# Reading a nanobody interface, swap by swap

The target is the sulfur carrier subunit of molybdopterin synthase from Saccharibacter: MMRITLEYFAQLRDLAGCTREERDIDAISLGTLYEQVRRDYQFPLERDQLRVAVNDAFASWDEAPHEGDMVVFIPPVTGG

The starting binder is a nanobody: EVQLVESGGGLVQPGGSLRLSCAASGFTSRLYVMAWFRQAPGKEREGVSGILPADGETYYADSVKGRFTISSDNAKNTVYLQMNSLRPEDTAVYYCARPRYPYYGSLSSRLFDYWGKGTLVTVSS

Predicted structure:
């Protein structure tokens, strides 16, 4: 288990009901993590419609976060 | 509080160069696009260039490609616009801007919420 912080902006923040939350997770990829939160909050965006960043650096969906990481999902500015 | 302070404007002859600076404070995240816009008298504010400091991705208006270069110095929380081969039509007030949210996509002024006061660039003989 590792403890991470998730940060949400724009429509994702509205759907999650918070800007920031902490979660305890197993060793999983960022892609798997996104699918878990996507399911929890019913996000309409698929991972190929957004970018993910870890500690202020863009990351690939195949990477895994580490203890204490800040994970941010960045939505596009496209038609709505 | 987010603050953006532009500097480096002035009077220069056609073909000349200027370097604009935008000193940012009140945030440290590199996920925000930082952009330069300009507004000439009687014209609408238009996007000039943008940079995403986290990966160095850059954007340029067609009218400035090959002449202007945007860059960032993350240690100084500062964005620069190197303007070369200046033309009279580059005369404008230049503004530094940042959106409220991290995003990616087109460089549109309606998407930017924090603005500096601007720095005047005059290109004249």
């Amino acid at each position: 288990m590792m403890r991470i912080t998730l940060e949400y902006f724009a429509q994702l923040r509205d759907l999650a009901g918070c800007t920031r939350e902490e979660r305890d997770i197993d060793a999983i990829s960022l892609g798997t993590l996104y699918e878990q939160v996507r399911r929890d909050y019913q996000f309409p965006l698929e991972r190929d419609q957004l970018r993910v960043a870890v500690n202020d650096a863009f990351a690939s969906w195949d990477e895994a976060p580490h203890e204490g990481d800040m994970v941010v999902f960045i939505p596009p500015v496209t038609g709505g | 509080e987010v603050q953006l302070v532009e500097s480096g404007g002035g009077l220069v002859q056609p073909g000349g160069s200027l370097r604009l600076s935008c000193a940012a404070s009140g945030f440290t995240s590199r996920l925000y696009v930082m952009a330069w816009f300009r507004q000439a008298p009687g014209k609408e504010r238009e996007g000039v260039s943008g940079i995403l400091p986290a990966d160095g991705e850059t954007y340029y208006a067609d009218s400035v490609k090959g002449r202007f270069t945007i860059s960032s110095d993350n240690a100084k929380n500062t964005v620069y616009l190197q303007m070369n081969s200046l033309r009279p039509e580059d005369t404008a007030v230049y503004y530094c801007a940042r959106p409220r949210y991290p995003y990616y996509g087109s460089l549109s002024s309606r998407l930017f919420d924090y603005w500096g006061k601007g720095t005047l660039v005059t290109v004249s003989s």

Numbering runs sequentially along each chain, not by an antibody scheme. The site centers on a hydrophobic patch of the target (F9, A53, F58, I74), bordered by charged R13, R51 and D56 and by the P75–P76–V77 loop. All three of the binder's CDR loops reach it.

All structures and outcomes here are computed predictions, not measurements. Each step makes several swaps in the incumbent, the best design so far.

## 1. Y32L/A54H/Y104I

Y32L/A54H/Y104I lowers predicted binding. The binder's Y32 has no steady contact, but its A54 rests on target F58, and its Y104 lies against target R51 and I74–P76, hydrogen-bonding to the backbone of Q49 and V77. The variant has no reliable pose, so the cause stays open.

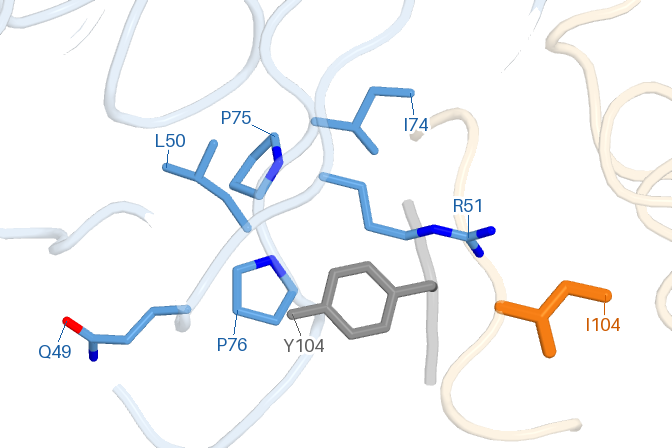
Y104I overlaid on the earlier pose, with the old side chain gray, the new one orange, and target residues including R51, I74 and P75 blue. Each close-up shows one of several predicted models, with close polar atoms joined by dashes; the text counts only contacts that most of the models share.

## 2. S29I/Y101H/Y104L

With S29I/Y101H/Y104L in place, the binder is predicted to underperform the incumbent. In CDR1, S29 hydrogen-bonds to target D56, which an isoleucine side chain cannot do. In CDR3, Y101 meets target F9 and R13. The variant's placement is too uncertain to apportion blame.

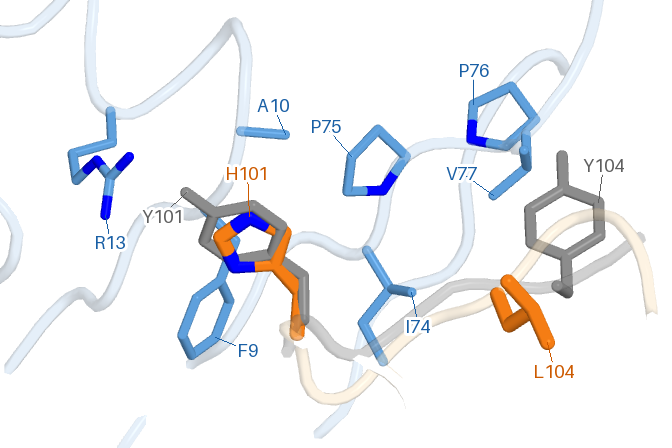
Y104L and Y101H overlaid on the earlier pose, near target F9, R13 and I74–V77.

## 3. S29T/Y101R

One would expect S29T/Y101R to bind more weakly than the incumbent. Threonine keeps serine's hydroxyl but adds a branch, while arginine brings positive charge toward target R13. Crowding and repulsion are both plausible, though no dependable pose confirms either.

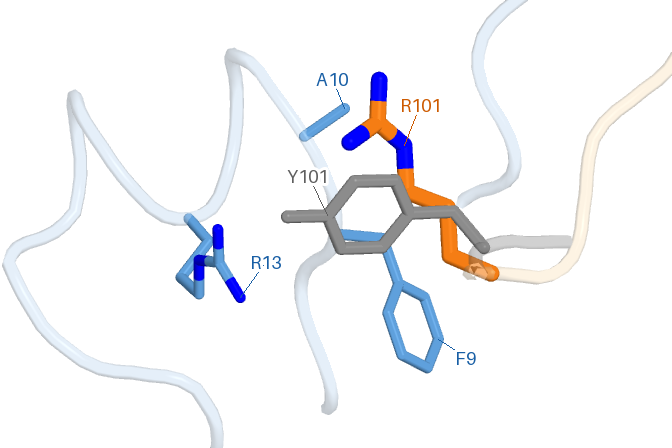
Y101R overlaid on the earlier pose, beside target F9, A10 and R13.

## 4. Y101S/Y103V/Y104G

Upon Y101S/Y103V/Y104G, the complex is predicted to form about as readily, and the incumbent stays. In CDR3, S101 keeps target F9 but loses R13, V103 still meets target V77, and G104 only grazes target P75–V77. The binder's P102 also loses target I74. These losses do not explain the tie, but evidently the three tyrosines are replaceable.

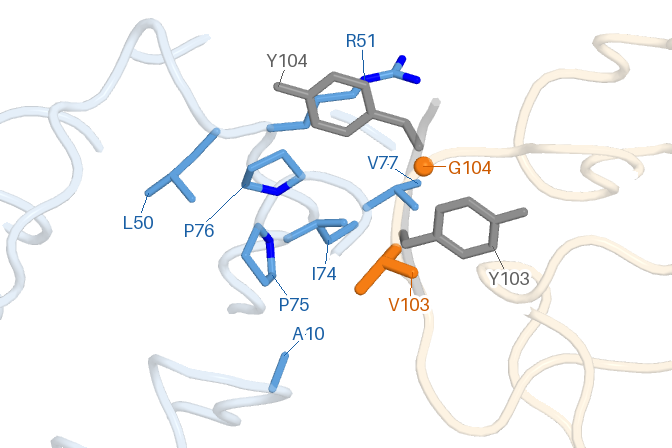
Y104G and Y103V beside target R51 and I74–V77.

## 5. L31F/A54Y

For L31F/A54Y, the predicted strength of binding shrinks. The binder's L31 nestles among target A53, D56, F58 and I74, and its A54 also touches F58. Two added rings may overfill this region, although the variant cannot be placed with confidence.

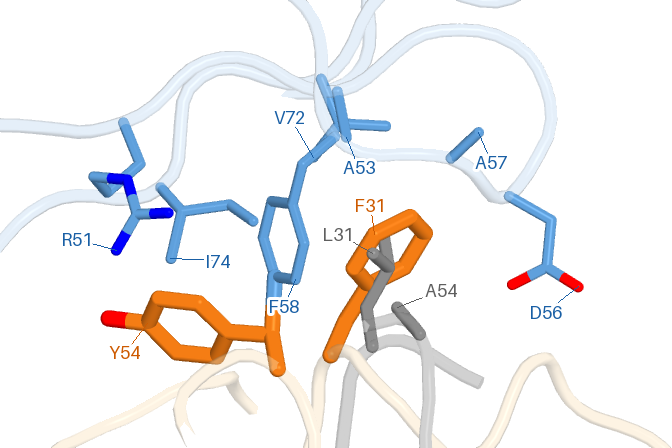
L31F and A54Y near target A53, F58 and I74.

## 6. E57Y/Y101V/P102W

E57Y/Y101V/P102W brings a predicted decrease in binding. It removes the CDR2 carboxylate of E57, which pairs with target R51, and the ring of Y101. It also puts a bulky indole where the compact P102 meets target F9 and I74. No convincing pose emerges to separate these effects.

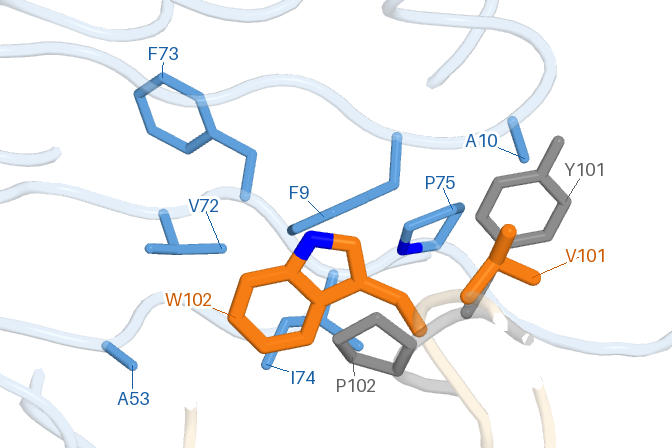
P102W and Y101V overlaid on the earlier pose, near target F9, A10 and I74.

## 7. L52P/Y103R/L111I

Carrying L52P/Y103R/L111I, the binder falls behind the incumbent in the prediction. Its L52 leans on target F58, and its Y103 and L111 on target V77. Proline may distort CDR2, and arginine may suit a nonpolar partner poorly, but the new contacts are unresolved.

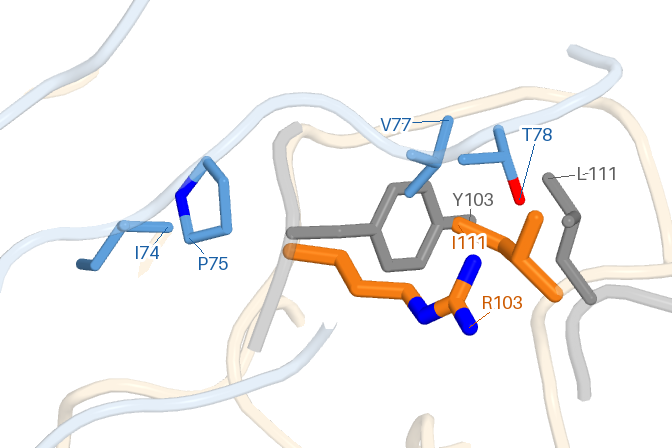
Y103R and L111I near target P75, V77 and T78.

## 8. L52I/Y103L/Y104L

L52I/Y103L/Y104L is expected to bind about as tightly as the incumbent, which stays. I52 and L103 retain target F58 and V77, respectively. L104 packs against target L50, R51 and I74–P76, and its backbone bonds to P75 in place of V77; the Q49 bond disappears. Aliphatic side chains seem adequate here, so Y104L alone is unlikely to explain step 2.

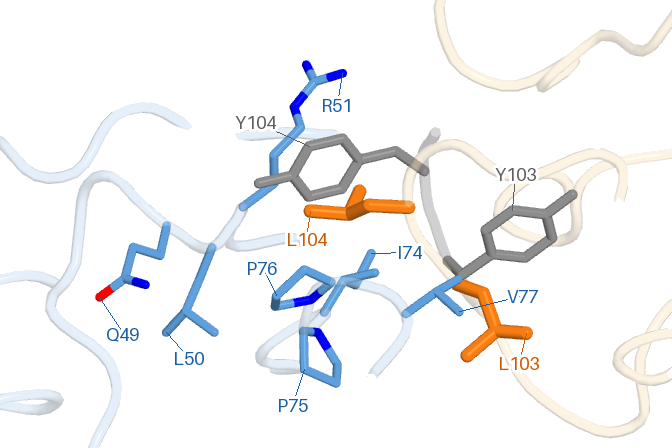
Y104L and Y103L beside target L50, R51 and I74–V77.

## 9. L52S/P102W

After L52S/P102W, the modelled complex forms less readily and has no trustworthy pose. Serine offers target F58 little nonpolar surface, and tryptophan again replaces the proline against target F9 and I74. Either could be responsible.

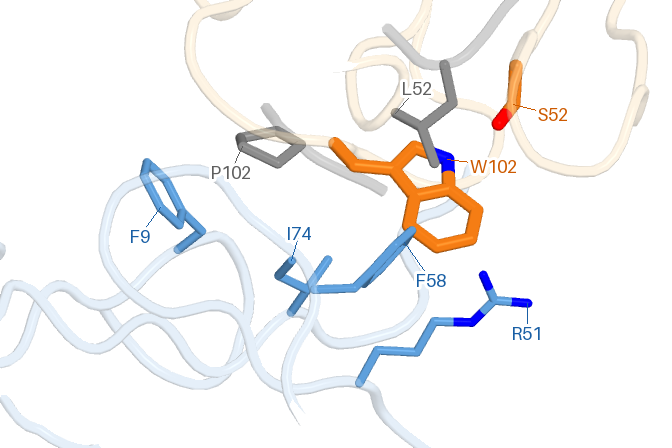
P102W and L52S near target F9, F58 and I74.

## 10. L31I/Y101E

For L31I/Y101E, the predicted strength of binding persists, and the incumbent is kept. I31 trades target A53 for V72 while holding D56, F58 and I74. E101 still touches target F9, hydrogen-bonds to the backbone of A10 and forms a salt bridge with R13. Complementary charges, then, do not guarantee a net gain.

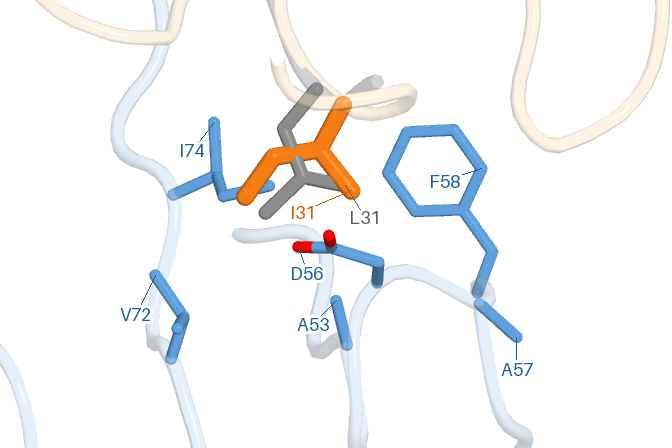
L31I among target A53, F58, V72 and I74.

## 11. M34A/P102V

M34A/P102V reduces computed binding and leaves the pose uncertain. M34 in CDR1 has no steady target contact, so shortening it might disturb the nanobody's own packing. Valine is near proline in size but lacks the ring that restrains the CDR3 backbone.

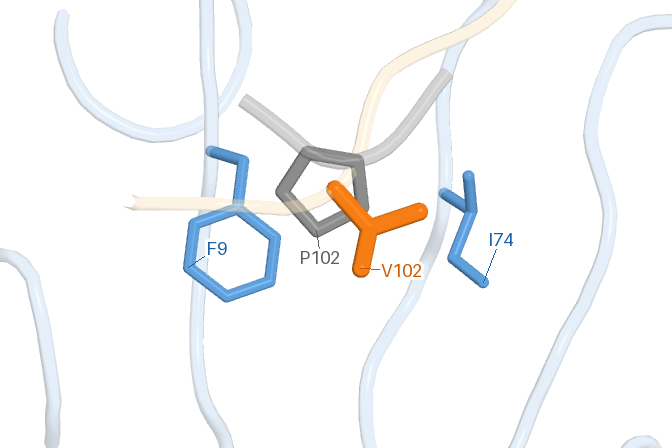
P102V beside target F9 and I74.

## 12. A54G/P102L

With A54G/P102L, the binder is predicted to trail the incumbent. Glycine removes the methyl touching target F58, and leucine replaces the proline at target F9 and I74. Both could loosen their loops, though no firm pose is available to check.

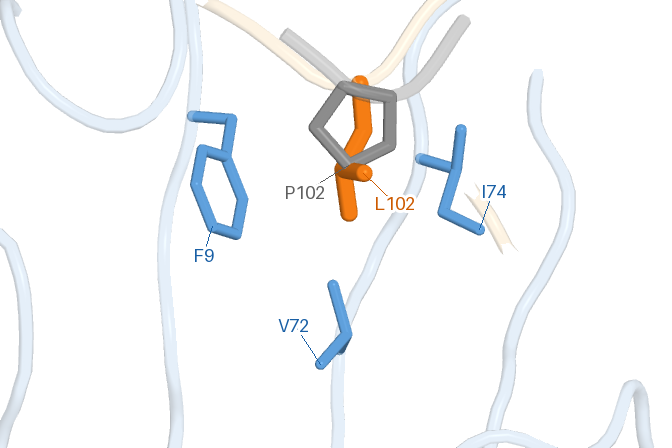
P102L near target F9, V72 and I74.

## 13. D55Q/S106G/S108N

One would expect D55Q/S106G/S108N to bind far more tightly, and it becomes the incumbent. In CDR2, Q55 exchanges a salt bridge with target R51 for a hydrogen bond and stays against F58. In CDR3, neither serine had a steady contact; now G106 brushes target V77 and N108 hydrogen-bonds to the backbone of target T78. The binder's Y104 also gains a backbone bond with target P75.

A better-seated CDR3 may be the reason, or a neutral amide may sit more comfortably beside F58. No swap can be credited alone.

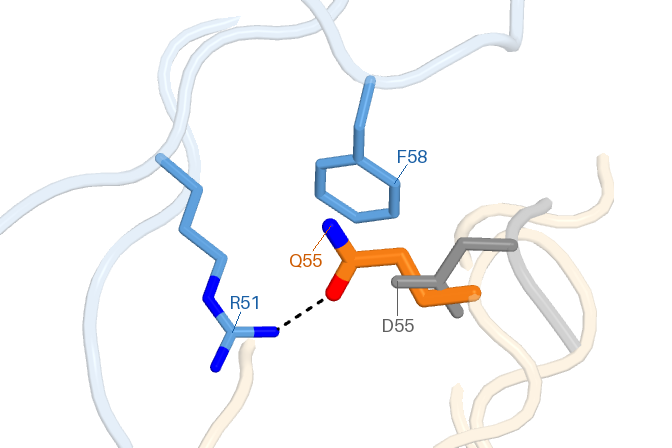
D55Q beside target R51 and F58.

## 14. Y103S/Y104W

Upon Y103S/Y104W, the complex is predicted to form far less readily than with the new incumbent. Serine withdraws nonpolar surface from target V77, and tryptophan may be too large for the space by target L50, R51 and I74–P76. Without a credible pose, both remain inferences.

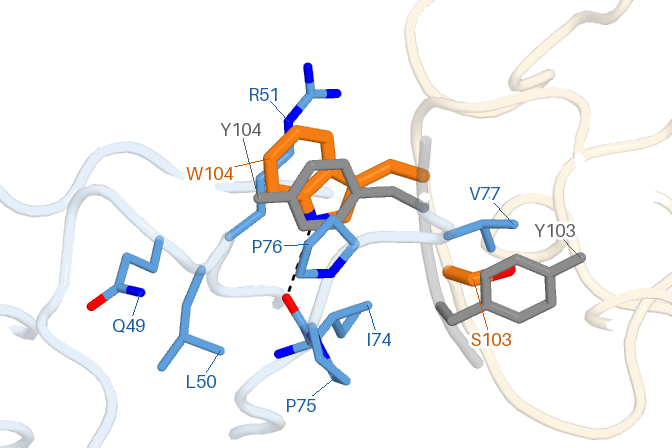
Y104W and Y103S near target L50, R51 and I74–V77.

## 15. R30H/L31W/E57Q

For R30H/L31W/E57Q, predicted binding drops sharply, with no settled pose. R30 bonds to target D56 through its backbone, which histidine could also do. The likelier suspects are tryptophan crowding target F58 and I74, and the loss of E57's salt bridge with target R51.

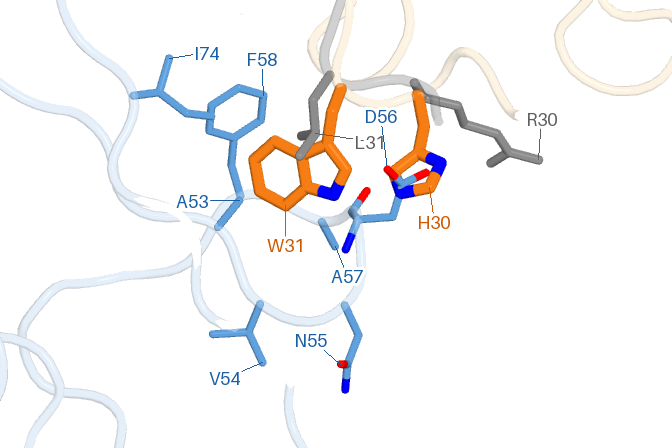
L31W and R30H overlaid on the earlier pose, near target A53, D56 and F58.

## 16. V33I/Y104F

V33I/Y104F increases predicted binding and becomes the incumbent. Position 33 in CDR1 has no steady target contact before or after. F104 loses the hydrogen bond to target Q49 but keeps the packing on L50, R51 and I74–P76 and the backbone bonds with P75 and V77. The hydroxyl seems dispensable, though the contacts do not explain the gain, and I33 may help indirectly.

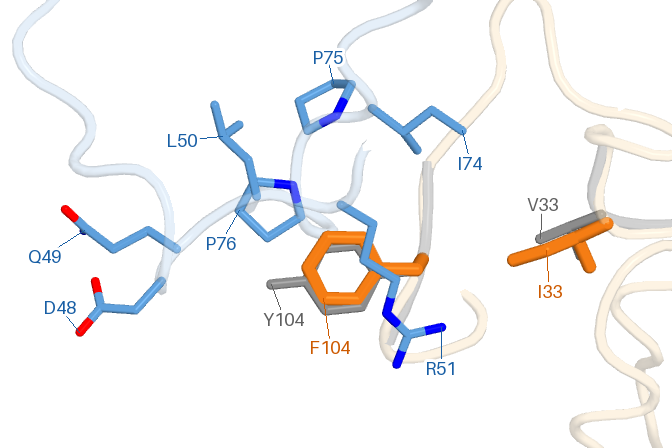
Y104F beside target Q49, R51 and I74–P76, shown with V33I.

## What this target wants

The best design carries V33I/D55Q/Y104F/S106G/S108N: EVQLVESGGGLVQPGGSLRLSCAASGFTSRLYIMAWFRQAPGKEREGVSGILPAQGETYYADSVKGRFTISSDNAKNTVYLQMNSLRPEDTAVYYCARPRYPYFGGLNSRLFDYWGKGTLVTVSS

It is predicted to bind far better than the start, with moderate confidence in the modelled interface.

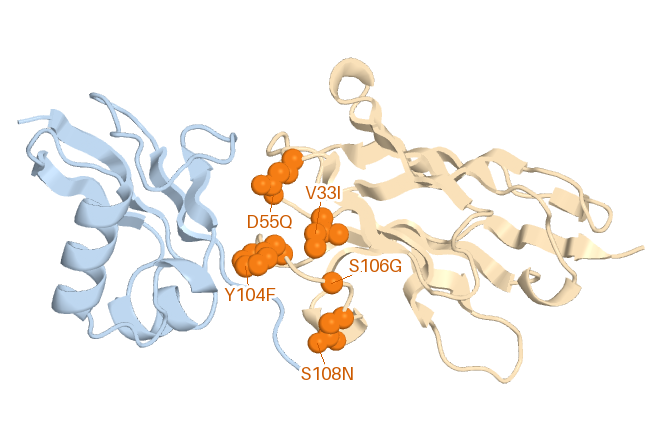
The final complex, with the target pale blue, the binder pale orange and the changed side chains as orange spheres.

The predictions favor compact nonpolar side chains on the target's hydrophobic patch: leucine or isoleucine at binder positions 31 and 52, alanine at 54 and proline at 102. Along the target's P75–V77 loop, they favor a hydrophobic residue at binder position 103 and phenylalanine at 104, held by backbone hydrogen bonds.

At the polar rim, the favored binder presents S29 and the R30 backbone to target D56, Q55 and E57 to target R51, and N108 to target T78, with G106 nearby. Binder position 101 is more permissive, accepting tyrosine, serine or glutamate against target F9.

The predictions disfavor aromatic rings at binder positions 31 and 54, tryptophan at 104, serine or arginine at 103, and any tested replacement of S29, E57 or P102. Because swaps always come in groups, these warnings are patterns rather than isolated effects.